# Mutating a nanobody against D-aminoacyl-tRNA deacylase 2

The target is D-aminoacyl-tRNA deacylase 2: MRAFMADPNSSPLARVVLQQCLHAQLQVKPAEPDCEARWVEIQRGLIIYVCFFKGASEDIIPKMVNTILNVKLSECEDGKYVSILDLPGSILVIPQATLGGKLKGRRMQYHTNIEKEIGLELYSQFVIQCEKQLAANVKCAEAGVVLKHGTYGNRQVLRVDTNGPYTHQIEF

The starting nanobody, numbered sequentially along its chain: QLQLVESGGGLVQAGGSLRLSCTASGSTDRMGWFRQGPGKEREFVAYIFVDSGSTYYADSVKGRFTISRDNAKNTLYLQMNSLKSEDTAVYYCAARGVDSSKGNVWGKGTRVTVSS

A model of the two together, with the target as the first chain:
């Protein structure tokens, strides 16, 4: 049985960056001669950039989802911080393989990133489990917040408005 | 535009069973049940994602309640077995339309009373 204690000397299985936003738009399909670009959009909420590393499996997904959705990063009017579930906000999940980059000389190297096909499956599971938690939360359901997500393995234009970029990294 | 109509509520003895239904007037990508007991806040019961068939249950109902959907009839069901007095509540159907950027659409609710 694998212990769930974090070992600061072990290689991570996933890296996420969390960013607060007032509004965000992500182009999930670029414009083509006979078709307009397709965008997804959220208002106030949380942008989750996610990268999986070699060795990751489905067993880390519940821990990632529970940790990210319950971390106290949303500021209330009284200055206290609560989770995105307690102060309902929308979620934009973006696959971001470049989070796995390590600088060697003048080049970014991505040796530890998970294989693309496996990464897509883990990304899909992460999105699904986030959607389930958001849909099941009564405050979020009543507030009308949504989850939107980017597509895996392609360039996507991102537009973000923030009241301060408030950016945090978590490894799993 | 999307409308939800629940039915099947009623009075039932503890230990008994009841099946709730919810018919949607349009296409949905997710449907579920919430409930509100006397003097309590509304709480999650169960959800089903239409395309995948994946389900999710509140801990308090796992093993006793089963959510299912008849795609041809656009109807959501909640089979409730081994009912307890704490299951007494108004049960609300909730759904999200396939094109909606907004949150849930709610039904008017159907009352379930579990007597001891």
């Amino acid at each position: 049985m694998r212990a769930f204690m974090a070992d600061p000397n072990s290689s991570p299985l996933a890296r996420v960056v969390l960013q607060q936003c007032l509004h965000a738009q992500l182009q999930v399909k670029p414009a083509e001669p006979d078709c307009e670009a397709r965008w997804v959009e959220i208002q106030r909420g949380l942008i989750i950039y996610v990268c999986f590393f070699k060795g990751a499996s489905e067993d880390i997904i519940p821990k990632m989802v529970n940790t990210i959705l319950n971390v106290k990063l949303s500021e209330c009017e009284d200055g206290k911080y609560v989770s995105i579930l307690d102060l309902p906000g929308s979620i934009l999940v973006i696959p971001q393989a470049t989070l796995g980059g390590k600088l060697k000389g003048r080049r970014m190297q991505y040796h530890t990133n998970i294989e693309k096909e496996i990464g897509l499956e883990l990304y899909s599971q992460f999105v699904i489990q986030c959607e389930k938690q958001l849909a099941a939360n009564v405050k979020c359901a009543e507030a009308g917040v949504v989850l939107k997500h980017g597509t895996y393995g392609n360039r996507q234009v991102l537009r973000v408005d923030t009241n301060g970029p408030y950016t945090h990294q978590i490894e799993f | 535009q999307l409308q939800l109509v629940e039915s099947g509520g009623g009075l039932v003895q503890a230990g008994g069973s009841l099946r709730l239904s919810c018919t949607a007037s349009g296409s949905t990508d997710r449907m579920g049940w919430f409930r509100q007991g006397p003097g309590k806040e509304r709480e999650f019961v169960a959800y089903i994602f239409v395309d995948s068939g994946s389900t999710y249950y509140a801990d308090s109902v796992k093993g006793r309640f089963t959510i299912s959907r008849d795609n041809a009839k656009n109807t959501l069901y909640l089979q409730m077995n081994s009912l307890k007095s704490e299951d007494t509540a108004v049960y609300y159907c909730a759904a999200r339309g396939v094109d909606s950027s907004k949150g849930n659409v709610w039904g008017k609710g159907t009352r379930v009373t579990v007597s001891s």

All structures and binding effects described here are predicted by computation, not measured in a laboratory.

1. What does the nanobody mutation G97A do? Predicted binding is essentially unchanged. The starting design has no reliable placement on the target, and in the variant, the methyl group added by A97 finds no consistent partner. The starting design remains the template, the best design so far on which each variant is built.

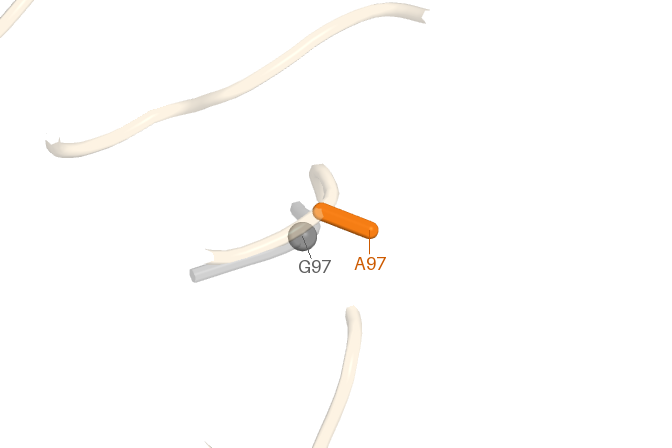
G97A, with the old binder laid onto the new pose, the old side chain gray and the new one orange; target residues, blue in close-ups, are too distant to appear. In every panel, a dashed line is a polar contact in that particular model; the text follows the consensus of the predictions, so the two can differ.

2. How do K102L and N104I fare together? The variant underperforms in silico. A charged and a polar side chain both become hydrophobic, but neither design settles into a dependable pose, so contacts cannot explain the decline. Both mutations are dropped.

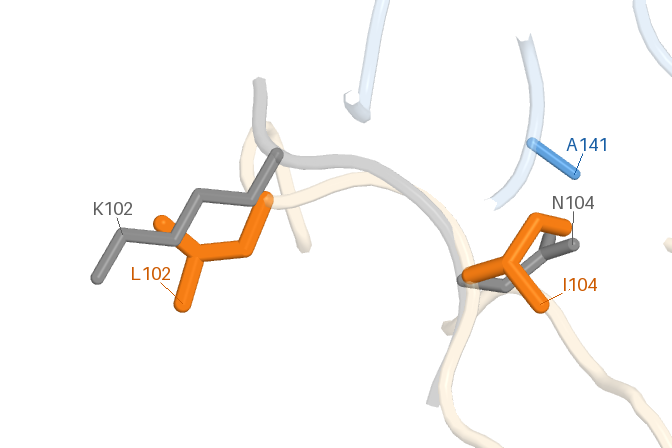
K102L and N104I, shown with target A141.

3. What happens with F49R and Y56V? The predicted effect is about neutral. Two aromatic rings give way to a positive charge and a small branched side chain. The nanobody's position on the target is still uncertain, leaving no contacts to compare, and the template stays as it is.

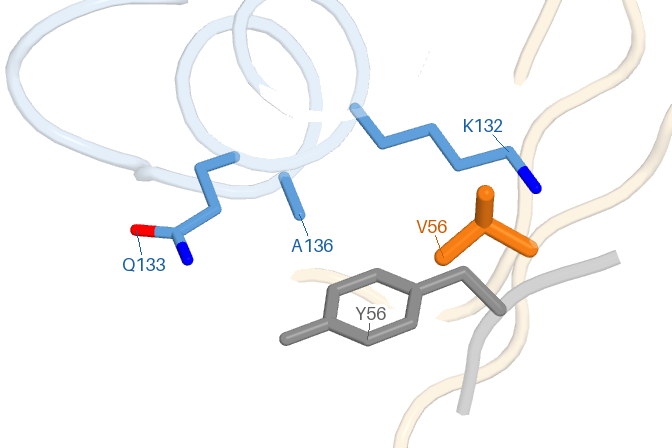
Y56V, shown with target K132, Q133 and A136.

4. What comes of pairing R30Y with S101D? Predicted binding is improved, and a defined pose emerges. The ring of Y30 rests on A135 in a target helix, while D101 forms a salt bridge with K148 on a target strand. Alanine leaves room for a ring to lie close, and aspartate complements lysine's charge, so either mutation or both could be responsible. This variant becomes the template.

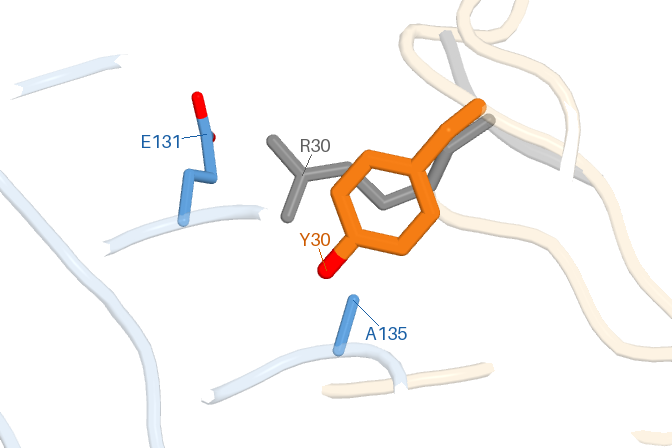
R30Y, shown with target E131 and A135.

5. How does the new template respond to S54W and R96M? The modelled interaction gets much weaker. In the template, S54 only grazes target K132, whereas R96 makes a salt bridge with target E131 and lies against target V146. The variant cannot be placed reliably. Methionine's lack of charge may be the cause, though a bulky tryptophan could also be hard to fit. Neither is kept.

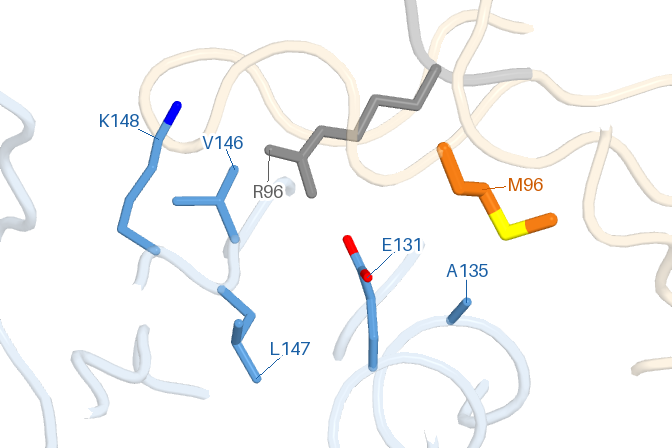
R96M laid onto the earlier design's pose, with target E131, A135, V146, L147 and K148.

6. What about Y30D with N104W? Predicted binding is sharply reduced. Beforehand, Y30 sits on target A135 and N104 just brushes target A141; afterwards, there is no clear pose. Aspartate removes the ring and may bring a negative charge too near target E131, but its effect cannot be separated from the tryptophan's. The template stands.

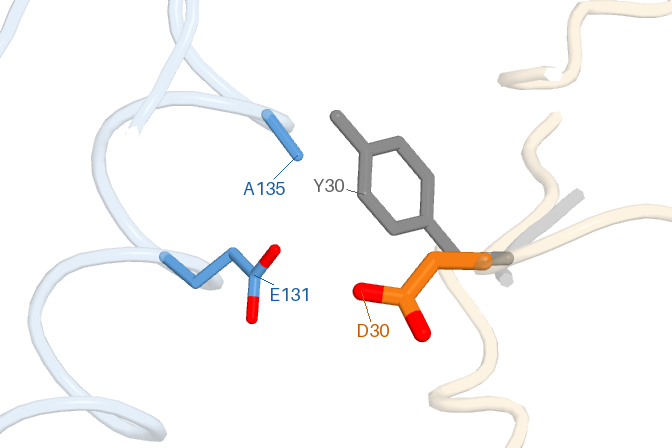
Y30D laid onto the earlier design's pose, with target E131 and A135.

7. What does the charge reversal D29R do? This variant outperforms the template in silico by a wide margin. D29 has no consistent partner, but R29 lies along target E131 and forms a salt bridge with it. The gain belongs to this one mutation, probably because a long, positive side chain reaches a glutamate that aspartate would tend to repel. R29 joins the template.

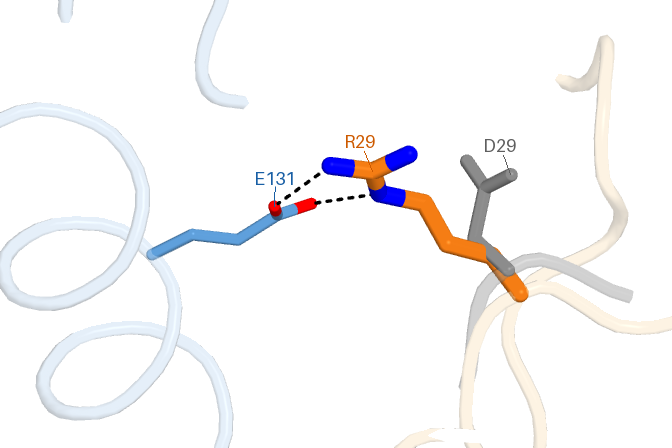
D29R, shown with target E131.

8. How do Y30K and Y56R affect the design? The predicted effect is strongly negative. In the current template, Y30 lies across target E131 and A135, while Y56 has no stable contact. With both tyrosines replaced by positive residues, the pose becomes uncertain. Loss of the Y30 ring is a plausible cause, although R56 might also be repelled by target K132. The variant is set aside.

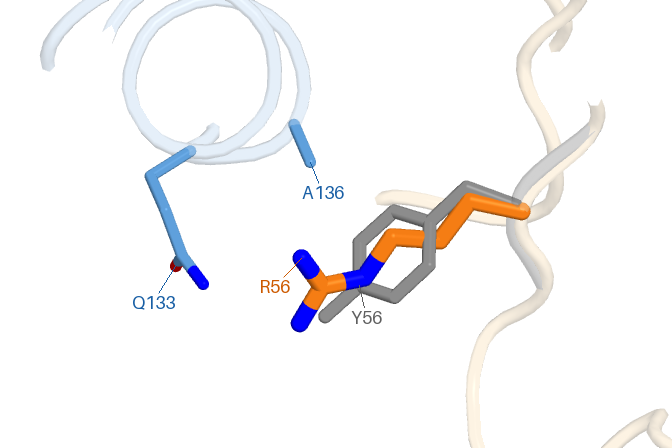
Y56R laid onto the earlier design's pose, with target Q133 and A136.

9. What follows from R29D and R96H? Predicted binding is much weaker. Position 29 loses its packing and salt bridge with target E131. R96, which in this template hydrogen bonds to the backbone of target V145, becomes a histidine resting on target V146. Elsewhere, the bridge from nanobody D101 to target K148 disappears, while nanobody T55 gains a backbone hydrogen bond with target K132. Undoing D29R could explain much of the drop, so the histidine's share is unclear. The template keeps both arginines.

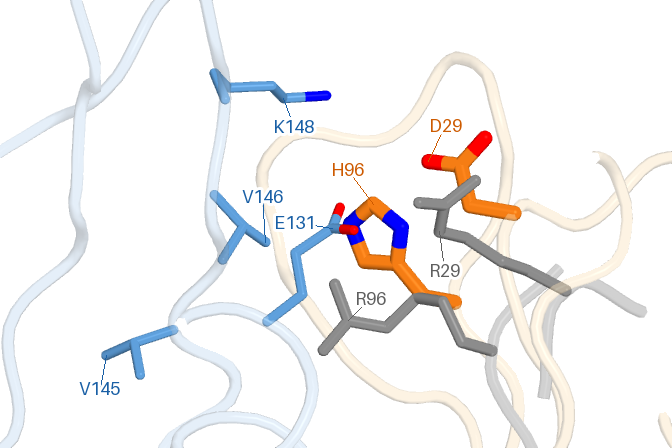
R29D and R96H, shown with target E131, V145, V146 and K148.

10. Where do Y47T and F49N lead? The variant underperforms heavily in silico. The template's two rings cover the target helix, Y47 on target A135 and A136, and F49 on target E131 and K132. With smaller polar residues there, no dependable pose remains, which suggests that at least one ring supplies important packing. Both rings stay.

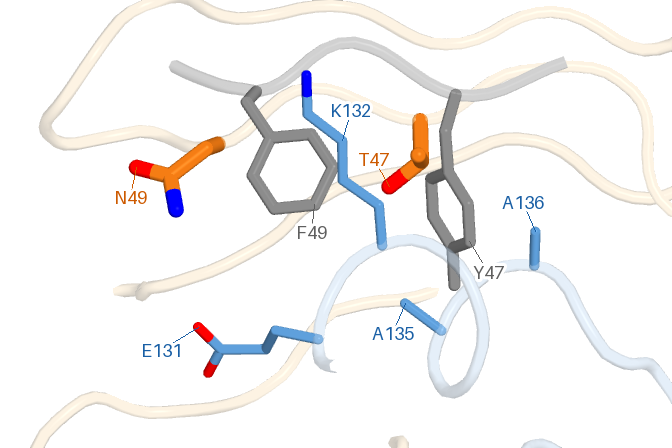
Y47T and F49N, shown with target E131, K132, A135 and A136.

11. What is the effect of Y30H alone? Predicted binding is reduced. Tyrosine sits snugly against target E131 and A135, whereas histidine only skims them. This isolates position 30 and suggests that a smaller, more polar ring covers this patch of helix less well. Y30 is retained.

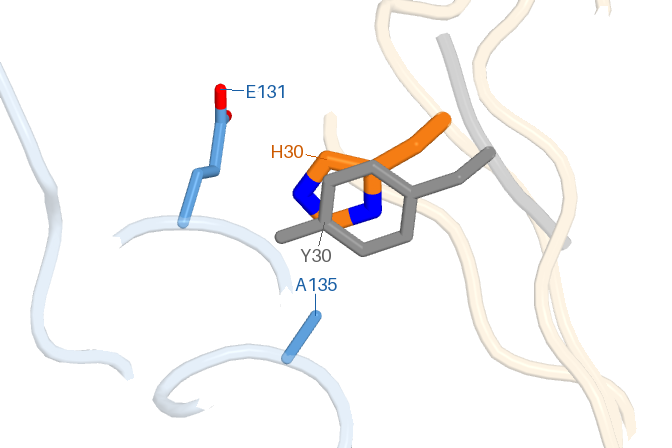
Y30H, shown with target E131 and A135.

12. How does the combination of S52D and Y56I do? The modelled interaction gets stronger. Neither old residue has a lasting contact, and both new ones engage target K132: D52 through a salt bridge, I56 through packing. Nanobody F49 also gains contact with target A135. Lysine has a charged tip on a hydrocarbon stem, so an acid and a hydrophobic neighbor plausibly suit it, though neither can be credited alone. Both enter the template.

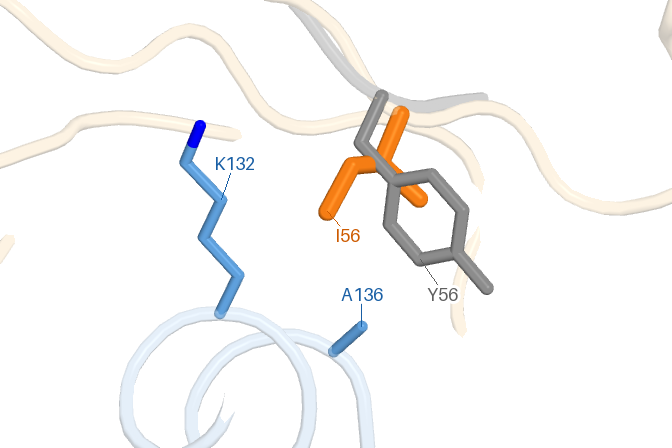
Y56I, shown with target K132 and A136.

13. What if I56Y is combined with N104P? Predicted binding is about the same. Position 56 shifts its packing from target K132 to A136, and P104 settles against target A141, which asparagine hardly reaches. Nanobody Y47 gains packing on target K132 and a hydrogen bond to its backbone, F49 trades target A135 for E131, and R96 loses its bond to target V145. The gains and losses may cancel, and the template is unchanged.

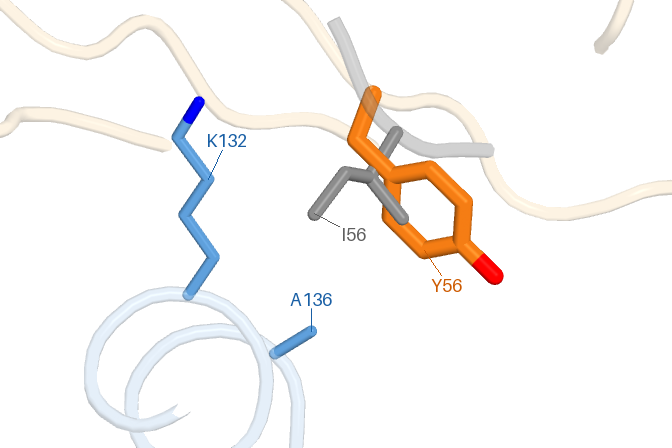
I56Y, shown with target K132 and A136.

14. What do F49L and N104D bring? Their predicted effect is large and negative. F49 presses against target K132 and A135, but leucine only grazes target I128 and K132. The salt bridge from nanobody D52 to target K132 is also lost, although Y47 gains packing and a backbone hydrogen bond with that lysine. Position 104 scarcely meets target A141 in either design, so the missing ring seems the likelier cause, without ruling out the added charge. Neither mutation is adopted.

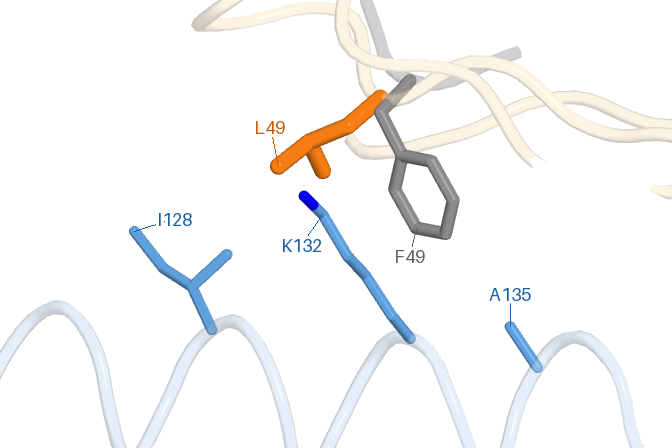
F49L, shown with target I128, K132 and A135.

15. How does I56Y fare alongside R96K? The variant roughly matches the template in silico. Y56 lies against target K132, as isoleucine does. K96 gives up arginine's hydrogen bond for glancing contact with target V145 and V146, and nanobody F49 moves from target A135 to E131. That hydrogen bond appears dispensable here, where the positive charge is preserved. The template keeps I56 and R96.

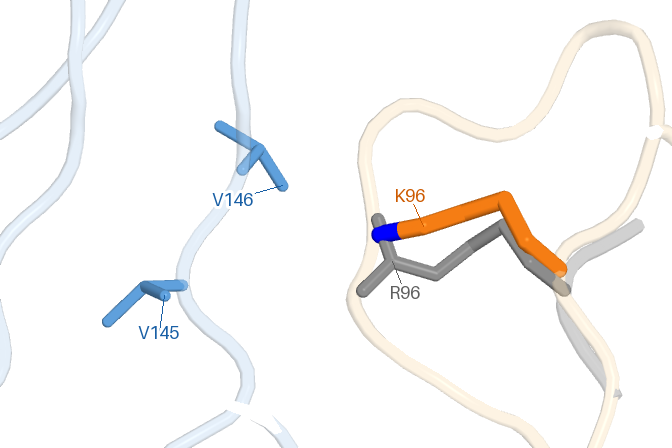
R96K, shown with target V145 and V146.

16. What results from R29L and D52S? Predicted binding is weaker. The salt bridges from R29 to target E131 and from D52 to target K132 both vanish, and neither replacement finds a regular partner. Nanobody F49 shifts from target A135 to E131, while R96 exchanges its bond to target V145 for packing on V146. The lost charge pairs are the likeliest explanation, and the variant is not kept.

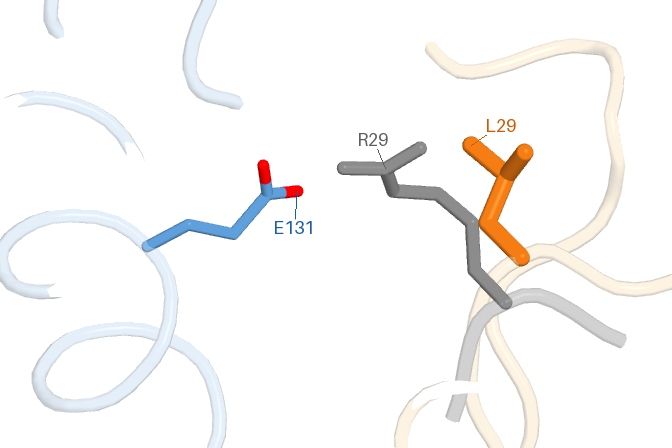
R29L, shown with target E131.

The best design overall is variant 12, which carries D29R, R30Y, S52D, Y56I and S101D. Its predicted binding is far stronger than the starting design's, and its interface is modelled with confidence.

Its sequence is: QLQLVESGGGLVQAGGSLRLSCTASGSTRYMGWFRQGPGKEREFVAYIFVDDGSTIYADSVKGRFTISRDNAKNTLYLQMNSLKSEDTAVYYCAARGVDSDKGNVWGKGTRVTVSS

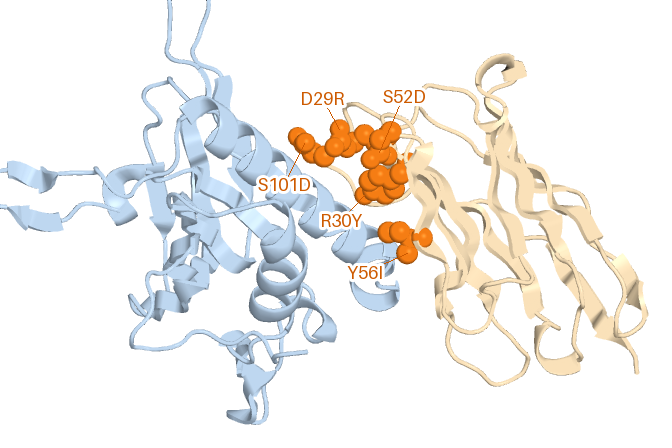
The whole final complex, with the target pale blue, the binder pale orange and the side chains that differ from the start as orange spheres.

For this target, the predictions favor aromatic packing along the helix that spans target E131 to A136, supported by matched charges. On the nanobody, that means tyrosine at 30 over target E131 and A135, tyrosine at 47 over target A135 and A136, and phenylalanine at 49 over target K132 and A135. The favored charges are arginine at 29 for target E131, aspartate at 52 for target K132 and aspartate at 101 for target K148. Single mutations support the choices at 29 and 30, while the others rest on paired mutations and their contacts.

Around this core, nanobody S54 hydrogen bonds to target K132 and I56 lies against it, while R96 reaches the backbone of target V145. The predictions tolerate tyrosine at 56, lysine at 96 and proline at 104 in the combinations tried. Nanobody F34, R42, F44 and W106 extend the modelled interface across target A136, V138, A141 and E142, including a salt bridge from R42 to target E142, but no variant tests them.

The predictions argue against aspartate at nanobody position 29 and histidine at 30. Less directly, they disfavor a charge at 30, shrinking the rings at 47 and 49, giving up the salt bridges at 29 and 52 together, and combining a bulky residue at 54 with an uncharged one at 96.